# Substitutions in a minibinder against SecB

The target is the bacterial protein-export protein SecB.

Target sequence: MTENAQAAQPVFSIEKLYVKDLSLEVPNAPKIFLDRENPQINVQLRTEASNVDEGVFEVTLTVTVSSKLPEDRTVFLVEVAQAGIFQIRNIPEGDLEAVMMIGCPNILFPYARESVSDAITRAGFQPVVLAPVNFESLYQAQQQQQAAAAAQAGELPIQ

Starting binder sequence: MKILVMQQRELEGDEIEVIQGFIRKYDDGTFENDIDIYYVKTVEEAEKYEKEFEKLAEELLKNQ

The predicted pose of the binder on its target:
């Protein structure tokens, strides 16, 4: 379909990649290094998109990794806010959400993962390498949950 | 603002991943997508997280 390319071509480009925030806390050092109990790791991911200018978005993937012992005793807490500035133009509105919720975080995640591992190593612990995240699967599950809830409530079909 | 929620369970080695997420979508096309991943060893632990999330999700969805 060459006519769509002539009228308005889709644009997706990465203008800049940067770390907005990097924090590392080891609040119970030095005694925490003497503890031989196995801590529990929890991972939180937060993707935020904001409009910077027409067709220009900042997408930030914030990864928070906590390591805790019983009674809420923190071993370490690492947070990395990995950001990118993306130009996203001339695409259907329905596709914009998927680009920002799947495409952008997929680009950002390897950078955040590497920063998290590096910070944990600097804190004196063995690195934690984050497992791959399937952002597309998570997005599809959210869409399916919304459709199922609407159907069970007797609401109008989702279009 | 609209809120969408999801949760799912996956196996990662000898552990269970409990994955919980919600999106806040704003009228200007911006959003916040929050995903929590908990690693637990038993189904009972996974169910505890899942039940807590169901309560949170119900409360959040009431405000739509």

Every structure and binding outcome here comes from computational prediction, and none has been measured.

## Trial 1: M6T

M6, on the binder's first strand, rests against the target's helical residues L138, A141 and Q142. In the prediction, M6T appears inconsequential for binding, so the starting design remains the current lead. The shorter threonine keeps A141 and Q142 but loses L138, and binder N33 loses its contacts with target M101 and Q142. These losses seem tolerable here.

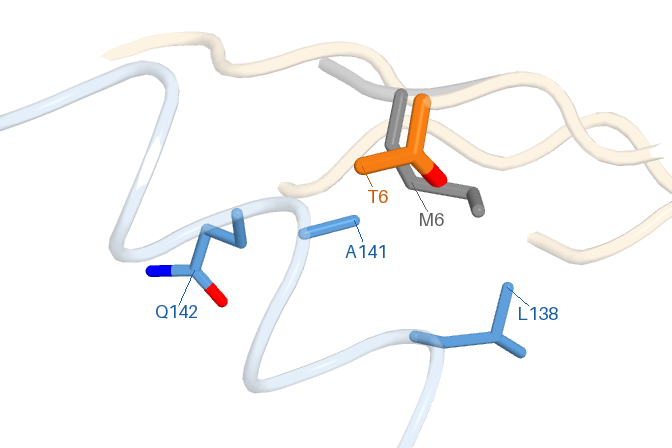
M6T beside L138, A141 and Q142, with the old side chain in gray, the new one in orange and target residues in blue. Here and below, any dashes link polar atoms that lie close in one sampled model; some don't hold up in repeat predictions, and the text doesn't count them.

## Trial 2: E17M

E17, on the binder's second strand, only grazes target A131. In mutant E17M, predicted binding is preserved, and the current lead stays. Methionine finds no stable partner, and binder Y39 loses a hydrogen bond to target Q40. Position 17 probably lies too far out for added hydrophobicity to help.

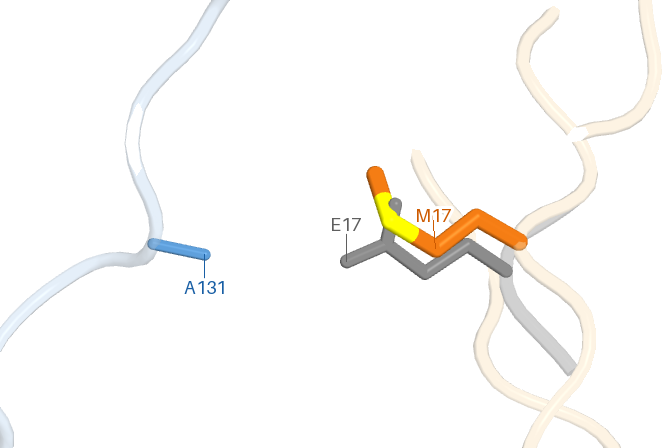
E17M near target A131.

## Trial 3: E32I

E32, on the binder's third strand, forms a salt bridge with target R46 but also lies against the negatively charged E48. For predicted binding, E32I is strongly beneficial, and this variant becomes the current lead. Isoleucine packs against both R46 and E48. Removing the repulsion while covering the aliphatic parts of these long side chains likely outweighs both the lost salt bridge and a new approach of binder R24 to the like-charged R46.

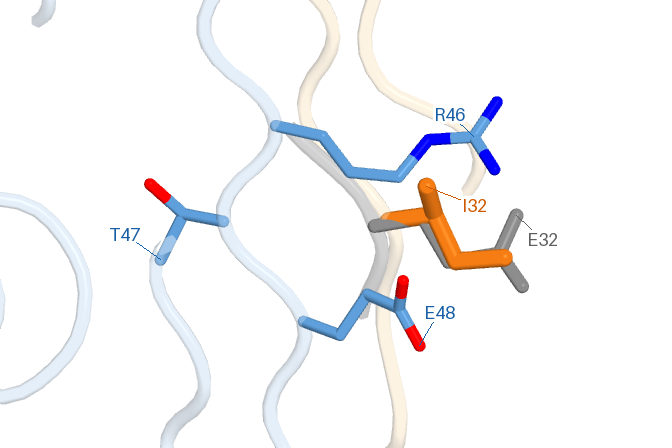
E32I with target R46, T47 and E48.

## Trial 4: I23L

Binder I23, on the second strand, contacts target M101. I23L appears beneficial to predicted binding and is carried forward. Leucine keeps M101 and also reaches target Q142. Moving the branch point away from the backbone may let a side chain of the same size span both helical residues.

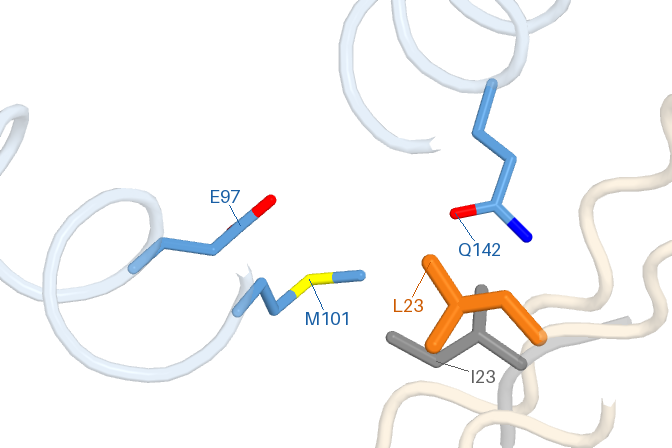
I23L with target E97, M101 and Q142.

## Trial 5: Q8L

Binder Q8, on the first strand, brushes target S137, L138 and A141. Mutant Q8L leaves computed binding about the same and is not kept. Leucine settles against A141, but covering one small side chain probably adds little.

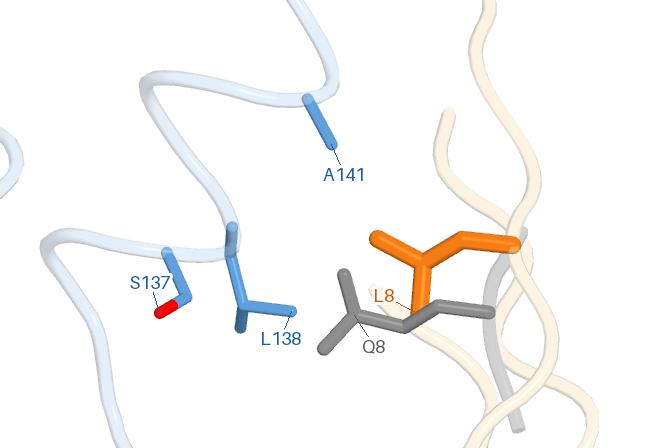
Q8L with target S137, L138 and A141.

## Trial 6: Q8W/F31M

Binder Q8 is peripheral, whereas F31 on the third strand nestles among target T47, A49, M100 and M101 and pairs its backbone with A49. For predicted binding, Q8W/F31M is strongly detrimental, and the current lead stands.

W8 makes no lasting contact. M31 keeps the backbone bond and touches target E97, M100 and M101, but gives up the packing against T47 and A49. Binder L4, M6 and L23 lose target Q146, Q142 and M101, respectively. The sheet may sit less snugly against the helices, though neither substitution can be blamed separately.

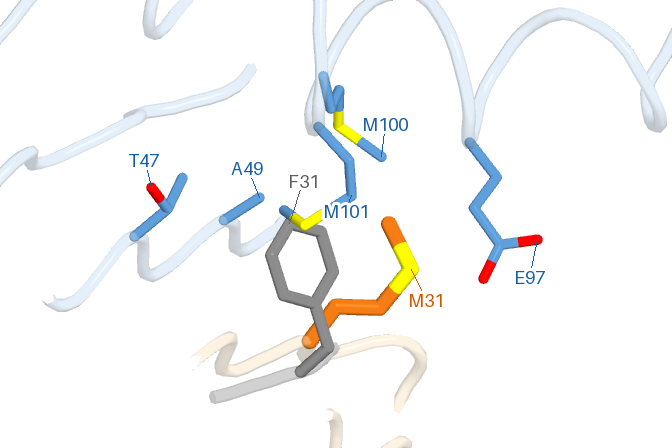
F31M with target T47, A49, E97, M100 and M101.

## Trial 7: E12D/N33L

Binder E12, on the first strand, skims target A131. N33, on the third, pairs its backbone with target T47, contacts M101 and hydrogen-bonds to Q142. E12D/N33L appears highly detrimental to modelled binding and is dropped. D12 has no steady partner, and L33 retains only the backbone bond. Leucine's inability to replace the amide's interactions is a plausible cause. However, the same contacts vanish without penalty in trial 1, so placing leucine beside a polar partner, or E12D itself, may also matter.

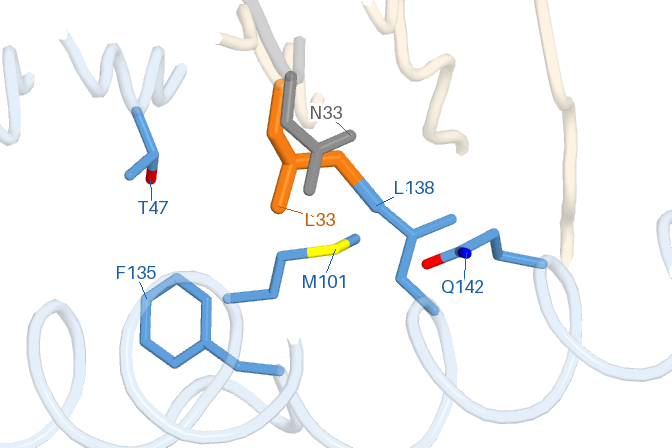
N33L with target T47, M101, F135, L138 and Q142.

## Trial 8: I32W

Binder I32 lies against R46 and E48 on the target's strand. In mutant I32W, predicted binding is greatly diminished, so isoleucine stays. Tryptophan touches the same residues, and the contacts do not explain the drop. Its large, rigid ring may fit this surface less well than a compact aliphatic group.

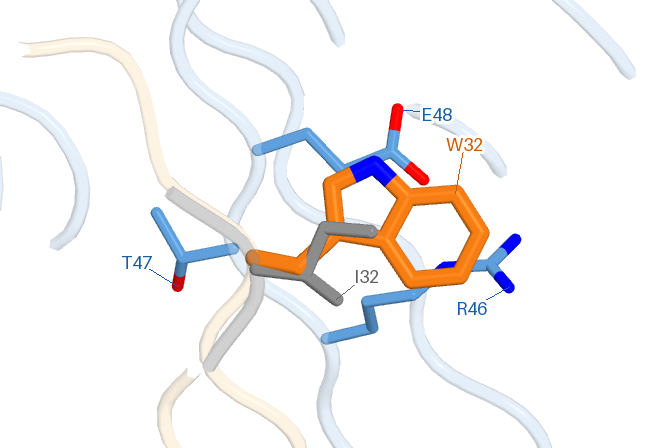
I32W with target R46, T47 and E48.

## Trial 9: F22I/Y39N

Binder F22, on the second strand, scarcely reaches target Q142, while Y39, on the third, makes a backbone hydrogen bond to target Q40. For computed binding, F22I/Y39N is beneficial, and both substitutions enter the current lead. I22 remains marginal, and N39 trades the hydrogen bond for glancing contact with Q40, I41 and N42. Nothing in these contacts accounts for the gain.

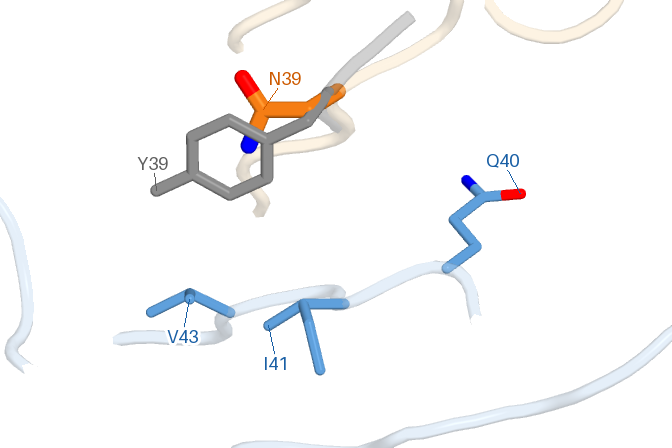
Y39N with target Q40, I41 and V43.

## Trial 10: F31I/I35F

Binder F31 contacts target T47, A49, M100 and M101. Along the same strand, I35 pairs its backbone with target L45 and touches L138. F31I/I35F appears beneficial to predicted binding, and both are carried forward.

Backbone pairing persists at both positions. I31 now packs against target E97 and M101, while the larger F35 reaches Q142 as well as L138. Binder Q7 gains a backbone hydrogen bond to target Q145, K25 packs against E97, and L23 shifts from M101 to Y139. Redistributing bulk along the strand may seat the sheet better, but the credit belongs to the pair.

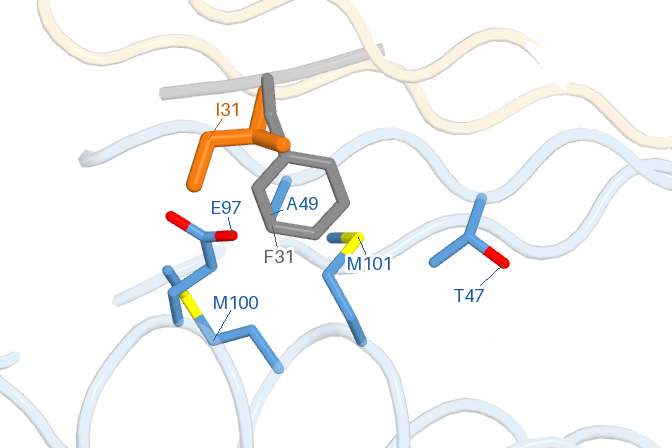
F31I with target T47, A49, E97, M100 and M101.

## Trial 11: M6V/F35T

Binder M6 now touches target A141, Q142 and Q145, and F35 covers L138 and Q142. Mutant M6V/F35T shows diminished predicted binding and is set aside. V6 retains methionine's partners, but T35 keeps only its backbone bond to target L45. Binder Q7 also loses Q145, and I19 loses L138. The small, polar threonine probably leaves L138 poorly covered, although M6V may contribute.

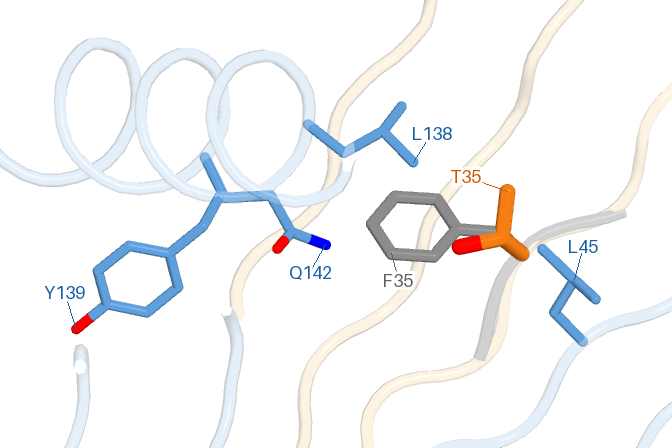
F35T with target L45, L138, Y139 and Q142.

## Trial 12: D34W

Binder D34, on the third strand, lies against target R46 and forms a salt bridge with it. For modelled binding, D34W is detrimental, so aspartate stays. Tryptophan contacts target Q44 instead. The likely cost is that R46 loses its charge partner, and unlike E32I, this substitution relieves no evident repulsion in return.

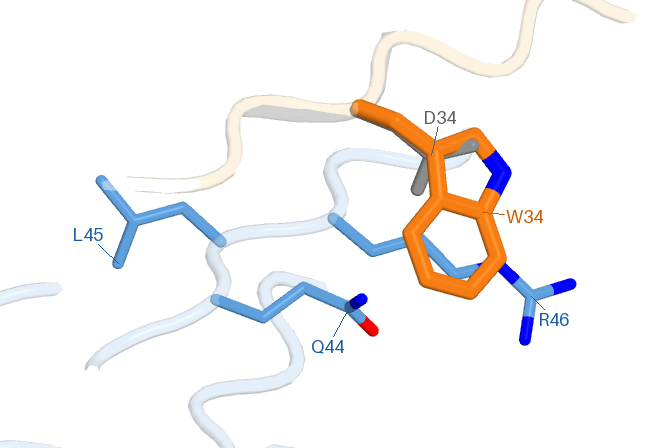
D34W with target Q44, L45 and R46.

## Trial 13: D36L

Binder D36, further along that strand, hydrogen-bonds to target Q44. D36L appears inconsequential for predicted binding and is not adopted. Leucine only brushes V43 and Q44. The lost bond may be worth little because water can satisfy the same polar groups.

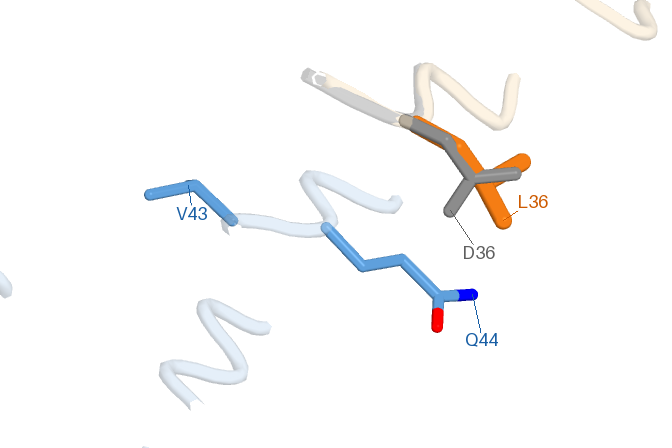
D36L with target V43 and Q44.

## Trial 14: N39Y

Binder N39 lightly touches target Q40, I41 and N42, and this substitution restores the starting tyrosine. In mutant N39Y, computed binding is preserved, and the current lead keeps asparagine. The backbone hydrogen bond to Q40 returns without clear benefit. This suggests that F22I supplies the gain in trial 9, though the surrounding sequence now differs.

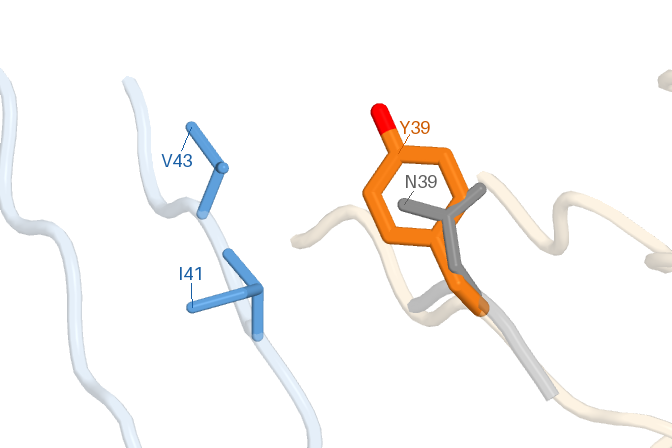
N39Y with target I41 and V43.

## Trial 15: V5I

Binder V5, on the first strand, has only faint contact with target Q142 and Q145. For predicted binding, V5I is neutral, and valine stays. Isoleucine is just as marginal, so its extra carbon presumably buries little target surface.

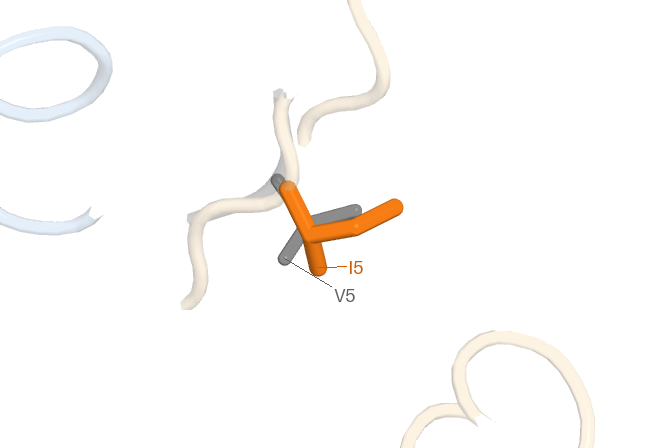
V5I, with no target residue close enough to be drawn.

## Trial 16: L4K/N33Q

Binder L4, on the first strand, rests on target Q146, while N33 engages T47, M101 and Q142. L4K/N33Q appears inconsequential for modelled binding, leaving the current lead unchanged.

K4 still contacts Q146, probably through its aliphatic stem. Q33 keeps the hydrogen bonds to T47 and Q142 and packs against Q142 in place of M101. Binder L23, K25 and F35 lose packing with target Y139, E97 and Q142, respectively. The contrast with trial 7 suggests that an amide suits position 33, although both trials include a second substitution.

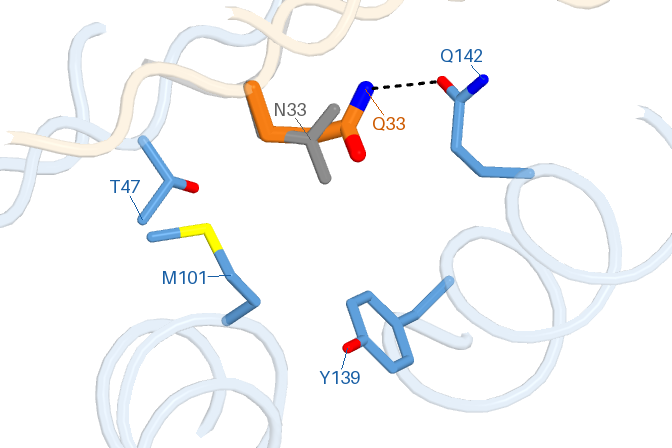
N33Q with target T47, M101, Y139 and Q142.

## Trial 17: T30Q

In the current lead, T30 on the third strand just skims target E48, A49 and S50. Mutant T30Q preserves predicted binding and is not carried forward. Glutamine skims the same residues, suggesting a permissive position, and binder L23 loses target Y139 and Q142 at no apparent cost.

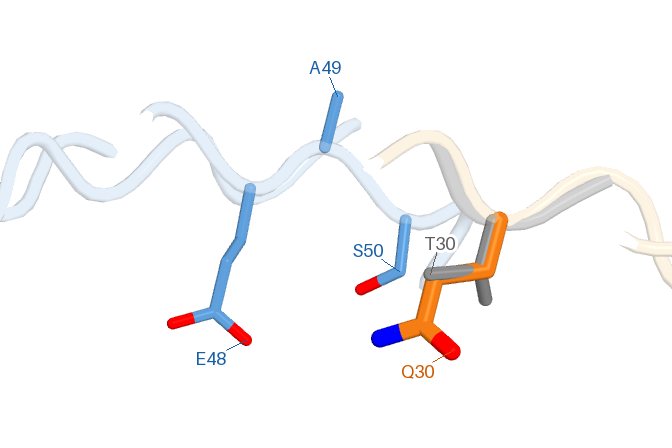
T30Q with target E48, A49 and S50.

## F22I/I23L/F31I/E32I/I35F/Y39N

The best design overall is that of trial 10. It is predicted to bind far better than the start, and its interface is modelled with confidence.

Final binder sequence: MKILVMQQRELEGDEIEVIQGILRKYDDGTIINDFDIYNVKTVEEAEKYEKEFEKLAEELLKNQ

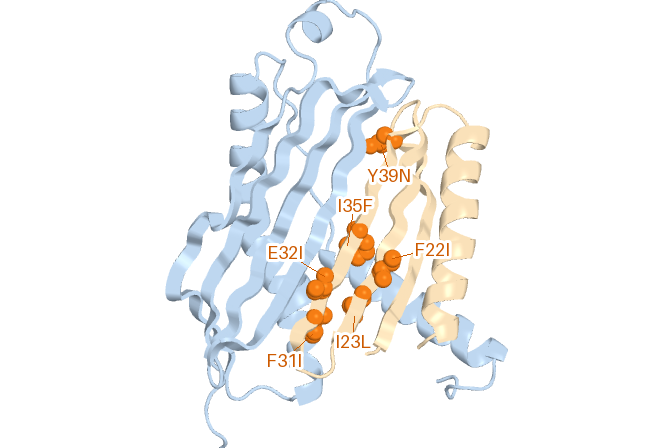
The final complex, with SecB in pale blue, the binder in pale orange and side chains that differ from the start as orange spheres.

## What SecB wants from a binder

The predictions favor a strand that pairs with SecB's own, joining the backbones of binder positions 31, 33, 35 and 37 to target A49, T47, L45 and V43. On the side facing the target's helices, they favor hydrophobic cover for M101 and L138, best supplied here by isoleucine at 31 together with phenylalanine at 35. Leucine is preferred at neighboring position 23, and an amide that can hydrogen-bond to target Q142 seems to suit 33.

On the strand's other face, the predictions favor a compact aliphatic residue at 32 against target R46 and E48, and aspartate at 34 to pair with R46. They disfavor glutamate at 32 and tryptophan at either position, as well as the pairs Q8W/F31M, E12D/N33L and M6V/F35T. The single substitutions tried at binder positions 5, 6, 8, 17, 30, 36 and 39 make little predicted difference.